# Designing a minibinder against a VOC domain-containing protein

Target, a VOC domain-containing protein from Pseudomonadota: MFSHVTLGTNDWAAVKSFWAAVMEALSIPVMFEYDGGIAYGEATGPKLFIGPPFDGQPATNGNGTHVAFIADSRAKVDAFYAAAMANGGSDEGPPGPRPHYHKNYYGAYVRDPDGNKLQAVCHRAEG

Starting design, an 80-residue minibinder: RHLSESQKRQIANFFGKMYRELRERHIREGREKGVYSKDFEKAVEKEVAEEVLQEFQATRREHPGINMSLAELIALLRAQ

Predicted starting complex, target first:
């Protein structure tokens, strides 16, 4: 579906610990780090880039935009949230069931230090 | 800005992995379609190598902080 998603940062050095922690919690691999940014994901799958905007202007957040990561367990959703809160992120919805979406929906919402809204979600039935 | 040797190796490792995964996918698809041969395999290898190098160039254009030349990538891939 997606080739990639790019999120803006105004200071990669300041936010890299946040991203390292949350992506480790989700077991999402680093592709490579470069000057001012990083790439995550699988070699032949969807990718996520974090870096300065191409036009050199300050990064901003689109109101109503967020990126949701698939977590293969509820424990990874909890770990994602805890990692975000411990590393300069902010709360947008603690880990928990969202039964108004569907019975197995378990999600957490945060913002990174640049204000980008992120979700981790597990759709699996907990057995 | 100047990439470390470790960063250059990490980038080269990634594009090397991309090559291997795309090659294996195309070979598998060729077997499923009944068109596999050694000539098909060589054609896939050439096509995938070109695709990966084009992807590297596009990625560098989009992300100028990837300050690494095509020649450097090729040299690192050959050293693997």
């Amino acid at each position: 579906m997606f080739s990639h998603v790019t999120l803006g940062t105004n200071d990669w050095a300041a936010v890299k610990s946040f991203w390292a922690a949350v992506m480790e919690a989700l077991s999402i691999p680093v592709m490579f780090e470069y000057d001012g940014g990083i790439a995550y994901g699988e070699a032949t799958g969807p990718k996520l880039f974090i870096g300065p905007p191409f036009d050199g202007q300050p990064a901003t957040n689109g109101n109503g935009t967020h990126v949701a990561f698939i977590a293969d367990s509820r424990a990874k959703v909890d770990a994602f949230y805890a990692a975000a809160m411990a590393n300069g992120g902010s709360d947008e919805g603690p880990p928990g069931p969202r039964p108004h979406y569907h019975k197995n929906y378990y999600g957490a919402y945060v913002r990174d230090p640049d204000g980008n809204k992120l979700q981790a979600v597990c759709h699996r039935a907990e057995g | 800005r100047h990439l470390s040797e470790s960063q250059k190796r990490q980038i080269a490792n990634f594009f090397g992995k991309m090559y291997r995964e795309l090659r294996e996918r195309h070979i598998r698809e060729g077997r499923e379609k009944g068109v596999y041969s050694k000539d098909f395999e060589k054609a896939v290898e050439k096509e995938v190598a070109e695709e990966v190098l084009q992807e590297f160039q596009a990625t560098r254009r989009e992300h100028p902080g990837i300050n690494m030349s095509l020649a450097e990538l090729i040299a690192l891939l050959r050293a693997q």

The site on the target combines strand residues H4, T6, M31 to Y34, K47 and F49 with loop residues V30, D35, E42 to T44 and F54. The binder meets it with its N-terminal loop, its first two helices and the loop after helix 2. All structures and outcomes here are computed, and none has been measured. Each variant is made from the best design so far, the incumbent, and compared with it.

## The loop after helix 2 and the face of helix 1

Does H63Y increase binding to the target, decrease it or leave it unchanged? It increases predicted binding, and the variant becomes the incumbent. In the loop after helix 2, the binder's H63 packs against target Y34 and F49 and hydrogen-bonds to Y34. Tyrosine keeps both aromatic neighbours but bonds to target T6 instead, while binder Q7 picks up a contact with target E33. The longer side chain plausibly suits a spot with rings to lie against and a hydroxyl to reach.

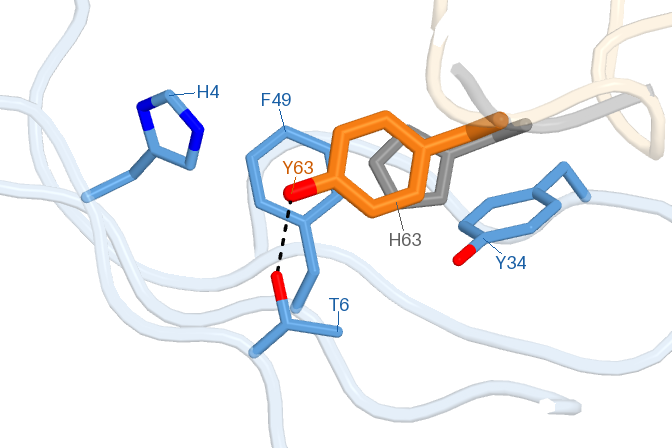
H63Y beside target H4, T6, Y34 and F49, with the old side chain in gray, the new one in orange and target residues in blue. The close-ups each come from a single predicted structure, whose polar contacts are dashed; the discussion ignores those that don't recur across predictions.

Are L3A, F14Y and R61N together enhancing, neutral or detrimental for affinity? Detrimental, the prediction says, so they are dropped. In the binder's N-terminal loop, L3 rests on target Y34 and D35, which alanine no longer steadily touches. In helix 1, Y14 keeps the contacts of F14 with target M31, F32, A43 and K47. Binder position 61, in helix 2, only grazes target F54 either way. The lost leucine packing is the most visible cost, but the added hydroxyl at 14 could also matter.

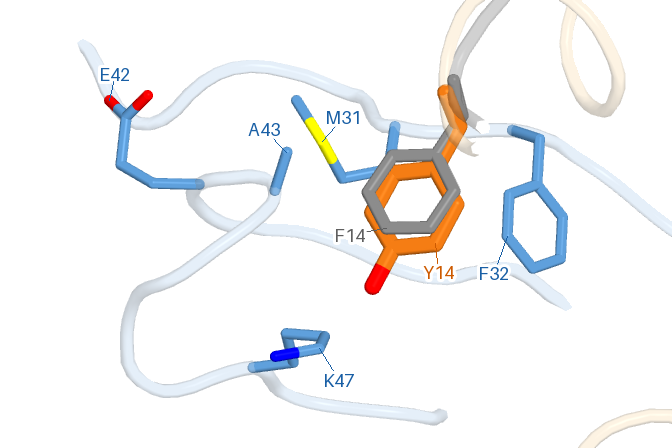
F14Y among target M31, F32, E42, A43 and K47.

If the budget covers only variants that improve binding, does F14W with E21V and Y63H qualify? It doesn't; predicted binding is flat, and the incumbent stays. Tryptophan reaches the same target residues as F14. Further along helix 1, V21 touches target A43 where glutamate bonded to T44, and binder R25 loses its bond to T44 too. H63 gives up the bond to target T6. Tryptophan seems to be accommodated, though gains and losses may be cancelling.

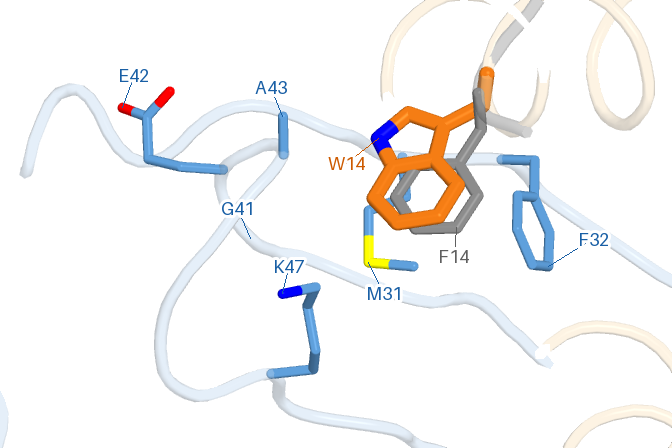
F14W among target M31, F32, A43 and K47.

## The N-terminal loop, helix 1 and their neighbours

Which binds more strongly, R1H or the incumbent? Neither; they look equivalent in the prediction, so R1 stays. The binder's first residue barely reaches target D35 as arginine and packs against it as histidine. A small contact at a chain end, which is often mobile, seems to count for little.

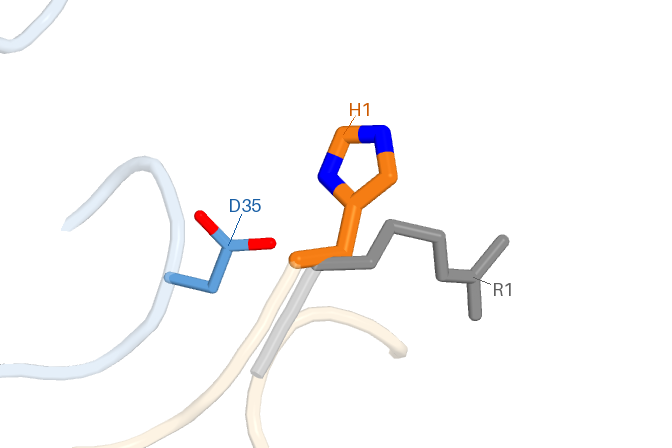
R1H beside target D35.

Is F14I a gain-of-affinity substitution? No, it sharply reduces predicted affinity and is discarded. The binder's F14 lies among target M31, F32, A43 and K47, whereas the isoleucine variant cannot be placed reliably on the target. Isoleucine is hydrophobic too, but it branches close to the backbone and probably cannot cover the same surface as a flat ring.

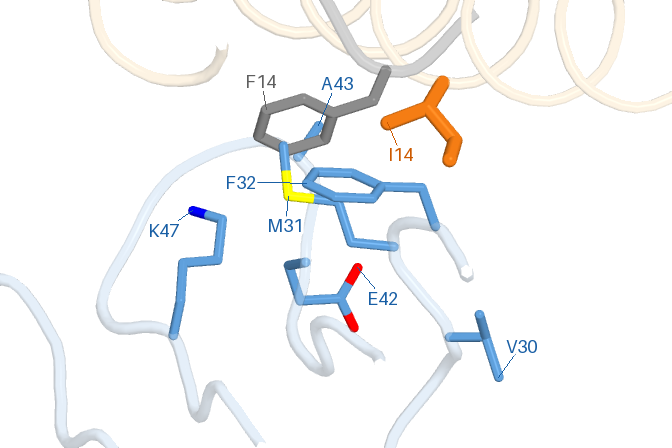
F14I among target M31, F32, A43 and K47.

Do L3M, P64R and I66M raise binding, lower it or leave it alone? They lower predicted binding and are not kept. Binder M3 holds on to target Y34 but loses D35. In the loop after helix 2, R64 keeps proline's contact with target F54 and adds a hydrogen bond to its backbone, while M66 touches target F32 and Y34 as isoleucine does. All three new side chains are more flexible, and losing proline may loosen the loop, but the contacts do not single out a cause.

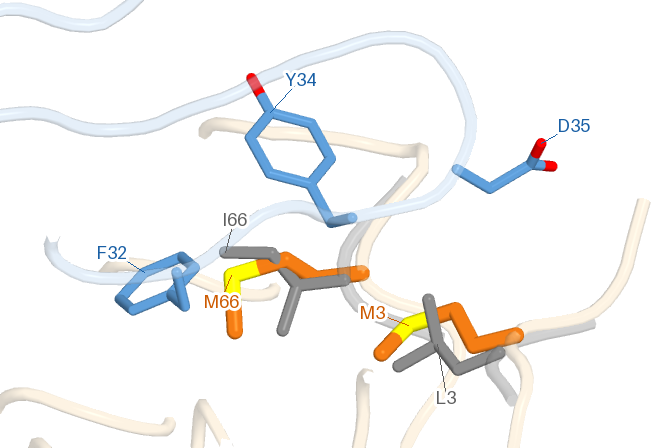
I66M and L3M beside target F32, Y34 and D35.

Is the combination of H2Y, Q10I and G65K enhancing, neutral or detrimental? Strongly detrimental to predicted affinity, and the incumbent stands. No dependable pose emerges for this variant. In the incumbent, binder H2 has no lasting contact, Q10 in helix 1 lies on target F32 and bonds to the backbone of E33, and G65 pairs backbone to backbone with target D35. Isoleucine cannot make glutamine's side-chain bond, and lysine may disfavor the loop shape that glycine allows. Either could contribute.

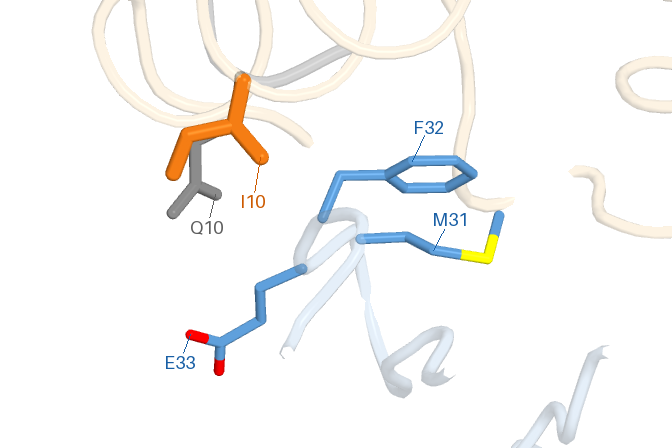
Q10I near target M31, F32 and E33, with the variant laid onto the earlier design's pose.

Does Y63Q earn a place in a budget reserved for better binders? It doesn't; predicted binding is level, and Y63 remains. Glutamine keeps the hydrogen bond to target T6 and the packing on F49, but loses Y34. Elsewhere, binder F15 gains target F32 and binder Q7 loses target E33. Since histidine lacks the T6 bond, reaching that hydroxyl may matter more here than having a ring.

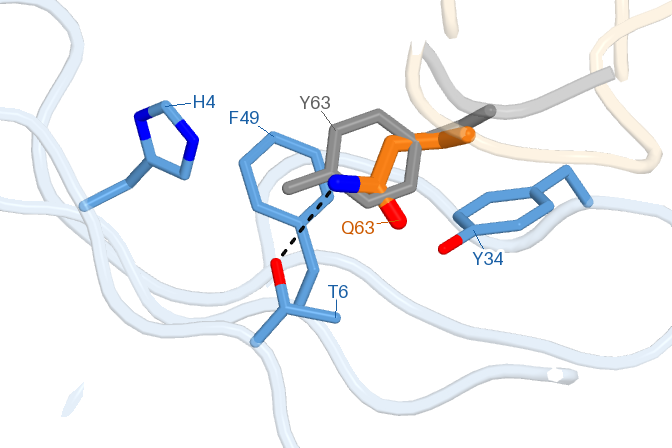
Y63Q beside target H4, T6, Y34 and F49.

How does L3W rank against the incumbent? The incumbent is predicted to bind more strongly and is retained. Binder L3 packs on target Y34 and D35, but tryptophan only brushes them and E33. The bond from binder R25 to target T44 also disappears. The bulky ring apparently fails to settle where leucine fits.

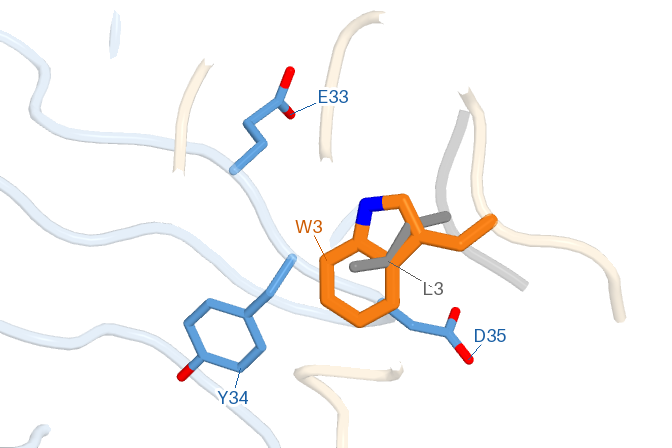
L3W beside target E33, Y34 and D35.

## Helix 1 and the target's loop at A43 and T44

Does F14R bring a gain in affinity? No, predicted affinity falls steeply, and F14 is kept. With arginine, the binder has no convincing placement on the target. The edit puts a positive charge where the ring meets nonpolar target M31, F32 and A43, and close to target K47, which is likely a poor match on both counts.

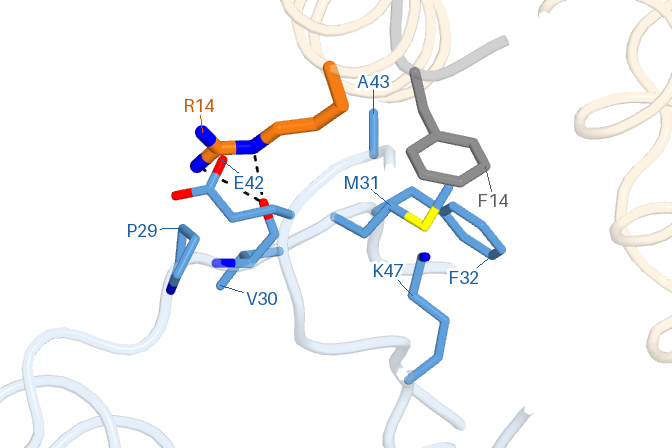
F14R among target M31, F32, A43 and K47.

With E21D, R25K and E62L, is binding increased, decreased or unchanged? Decreased, by prediction, so the edits are set aside. Binder E21 and R25 both hydrogen-bond to target T44. The shorter D21 only skims target A43, K25 makes no stable contact, and binder L22 loses T44 as well. At the end of helix 2, L62 gives up glutamate's bond to target H4 and hardly touches F54. Keeping the charges at 21 and 25 does not preserve their bonds, though the loss at 62 may share the blame.

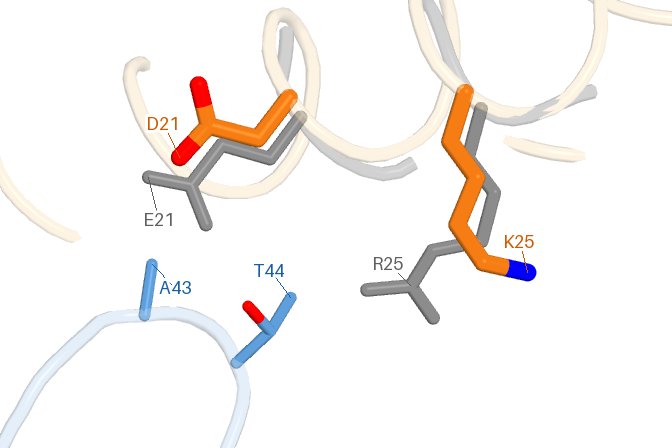
E21D and R25K beside target A43 and T44.

Is M18Q enhancing, neutral or detrimental at the interface? Enhancing for predicted affinity, and this variant takes over as incumbent. In helix 1, the binder's M18 scarcely meets target A43 and T44. Glutamine packs on A43 and hydrogen-bonds to its backbone. Binder E21 trades its bond to target T44 for contact with A43, binder F15 gains target F32, and binder Q7 loses target E33. An amide of about methionine's length probably helps by satisfying a backbone group in the target's loop.

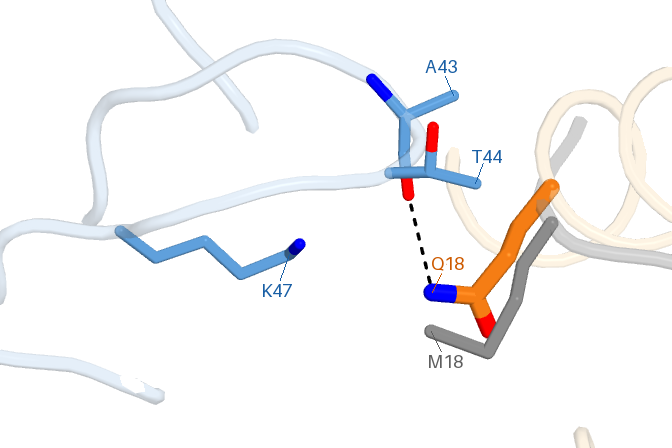
M18Q beside target A43, T44 and K47.

Would F14L qualify if only improved binders were funded? It wouldn't; predicted binding drops a long way, and the edit is dropped. The contacts of F14 with target M31, F32, A43 and K47 give way to an uncertain pose. Leucine suits helices and lacks isoleucine's early branch, so the shared shortcoming is more likely the missing reach and flat face of the ring.

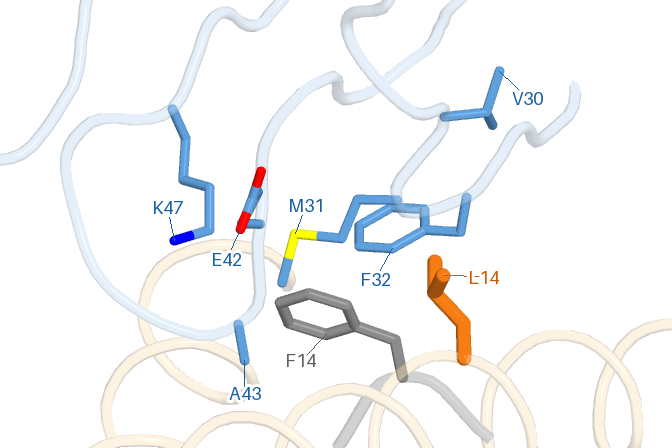
F14L among target M31, F32, A43 and K47.

Between F14Q and the incumbent, which is the stronger binder? The incumbent, according to the prediction, so it stays. Glutamine still touches target M31 and F32 but loses A43 and K47, and binder E21 shifts from target A43 back to a bond with T44. Covering only part of the patch probably explains the decline. The contacts do not explain why polar glutamine fares less badly than leucine or isoleucine.

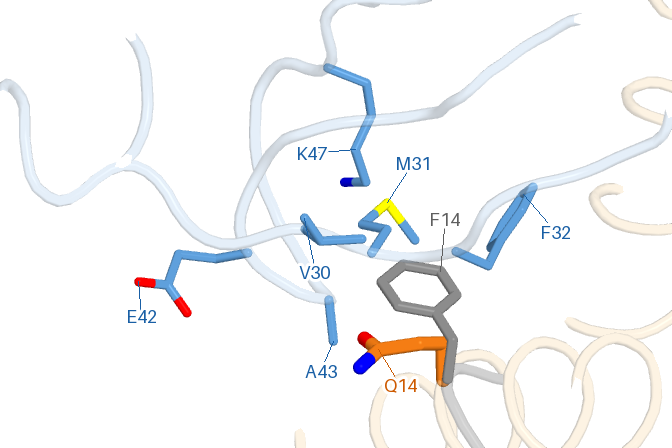
F14Q among target M31, F32, A43 and K47.

## The two helices and the N-terminus

Do H2L, F14T and E55A make a gain-of-affinity variant? No, predicted affinity is greatly reduced, and none is carried forward. The variant finds no trustworthy pose. In the incumbent, binder H2 has no regular target partner, and E55 in helix 2 only just reaches target K47. Putting a small, branched threonine in place of F14 is the likeliest cause given the single edits there, although this variant does not isolate it.

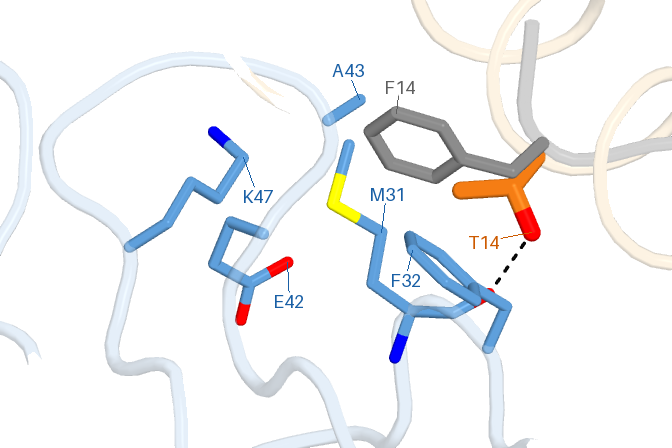
F14T among target M31, F32, A43 and K47.

Do S6A, E21V and Q57E leave binding increased, decreased or unchanged? Increased in the prediction, making this variant the incumbent. Binder positions 6, in helix 1, and 57, in helix 2, have no steady contact with the target before or after. V21 packs on target A43, as E21 now does. Valine may suit that small nonpolar neighbour, and alanine may steady the helix, but the contacts do not account for the gain. E21V also appears in an earlier neutral combination, so it cannot claim the credit alone.

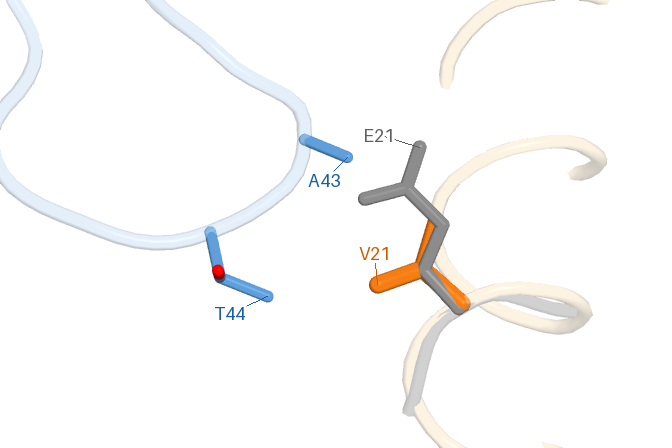
E21V beside target A43 and T44.

On this incumbent, is R1H enhancing, neutral or detrimental? Neutral for predicted affinity, so arginine stays. Both side chains merely graze target D35, again suggesting that the binder's first residue contributes little.

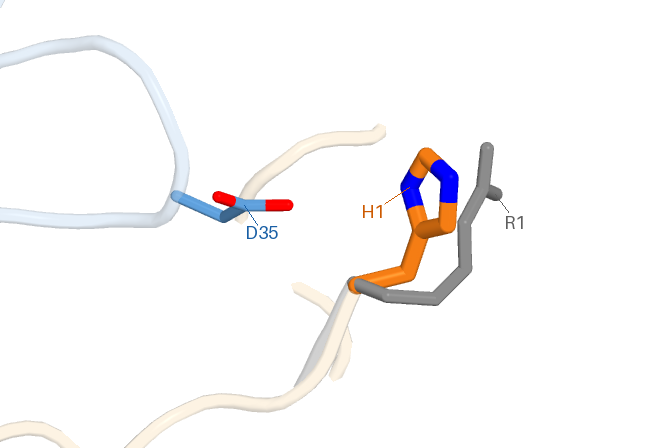
R1H beside target D35.

## The whole interface

The best design carries S6A, M18Q, E21V, Q57E and H63Y. It is predicted to bind far better than the starting design, and its interface is modelled with confidence.

Final design: RHLSEAQKRQIANFFGKQYRVLRERHIREGREKGVYSKDFEKAVEKEVAEEVLQEFEATRREYPGINMSLAELIALLRAQ

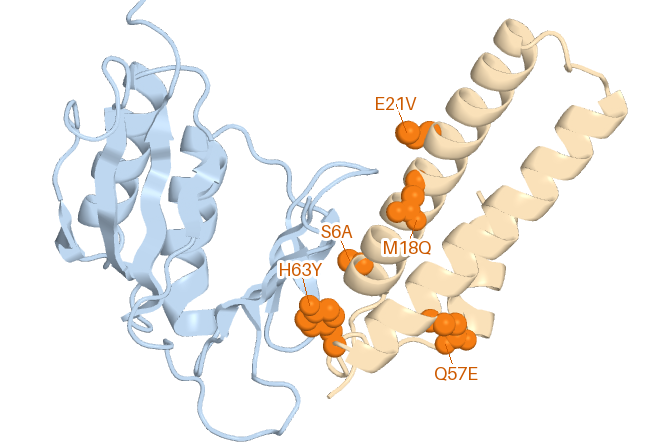
The final complex, with the target in pale blue, the binder in pale orange and the side chains that differ from the start as orange spheres.

What does this target want from a binder? Above all, the predictions favor an aromatic ring at binder position 14, against target M31, F32, A43 and K47. Phenylalanine is best supported, while tryptophan and tyrosine keep the contacts but appear only alongside other edits. Binder Q10, I11, F15 and I66 complete the packing around target F32, and a moderately sized leucine at binder position 3 covers target Y34 and D35.

Around that core, the predictions favor polar groups with the right reach: glutamine at binder position 18 for the backbone of target A43, and tyrosine or glutamine at 63 for target T6, with packing on F49. The best design also keeps the bonds from binder Q10 to target E33, R25 to T44, E62 to H4 and G65 to D35, although none is tested alone.

The predictions argue against aliphatic residues, arginine or glutamine at binder position 14, and against tryptophan at 3. More tentatively, since these edits come in groups, they discourage shortening binder L3 or R25 and replacing Q10, E62, P64 or G65.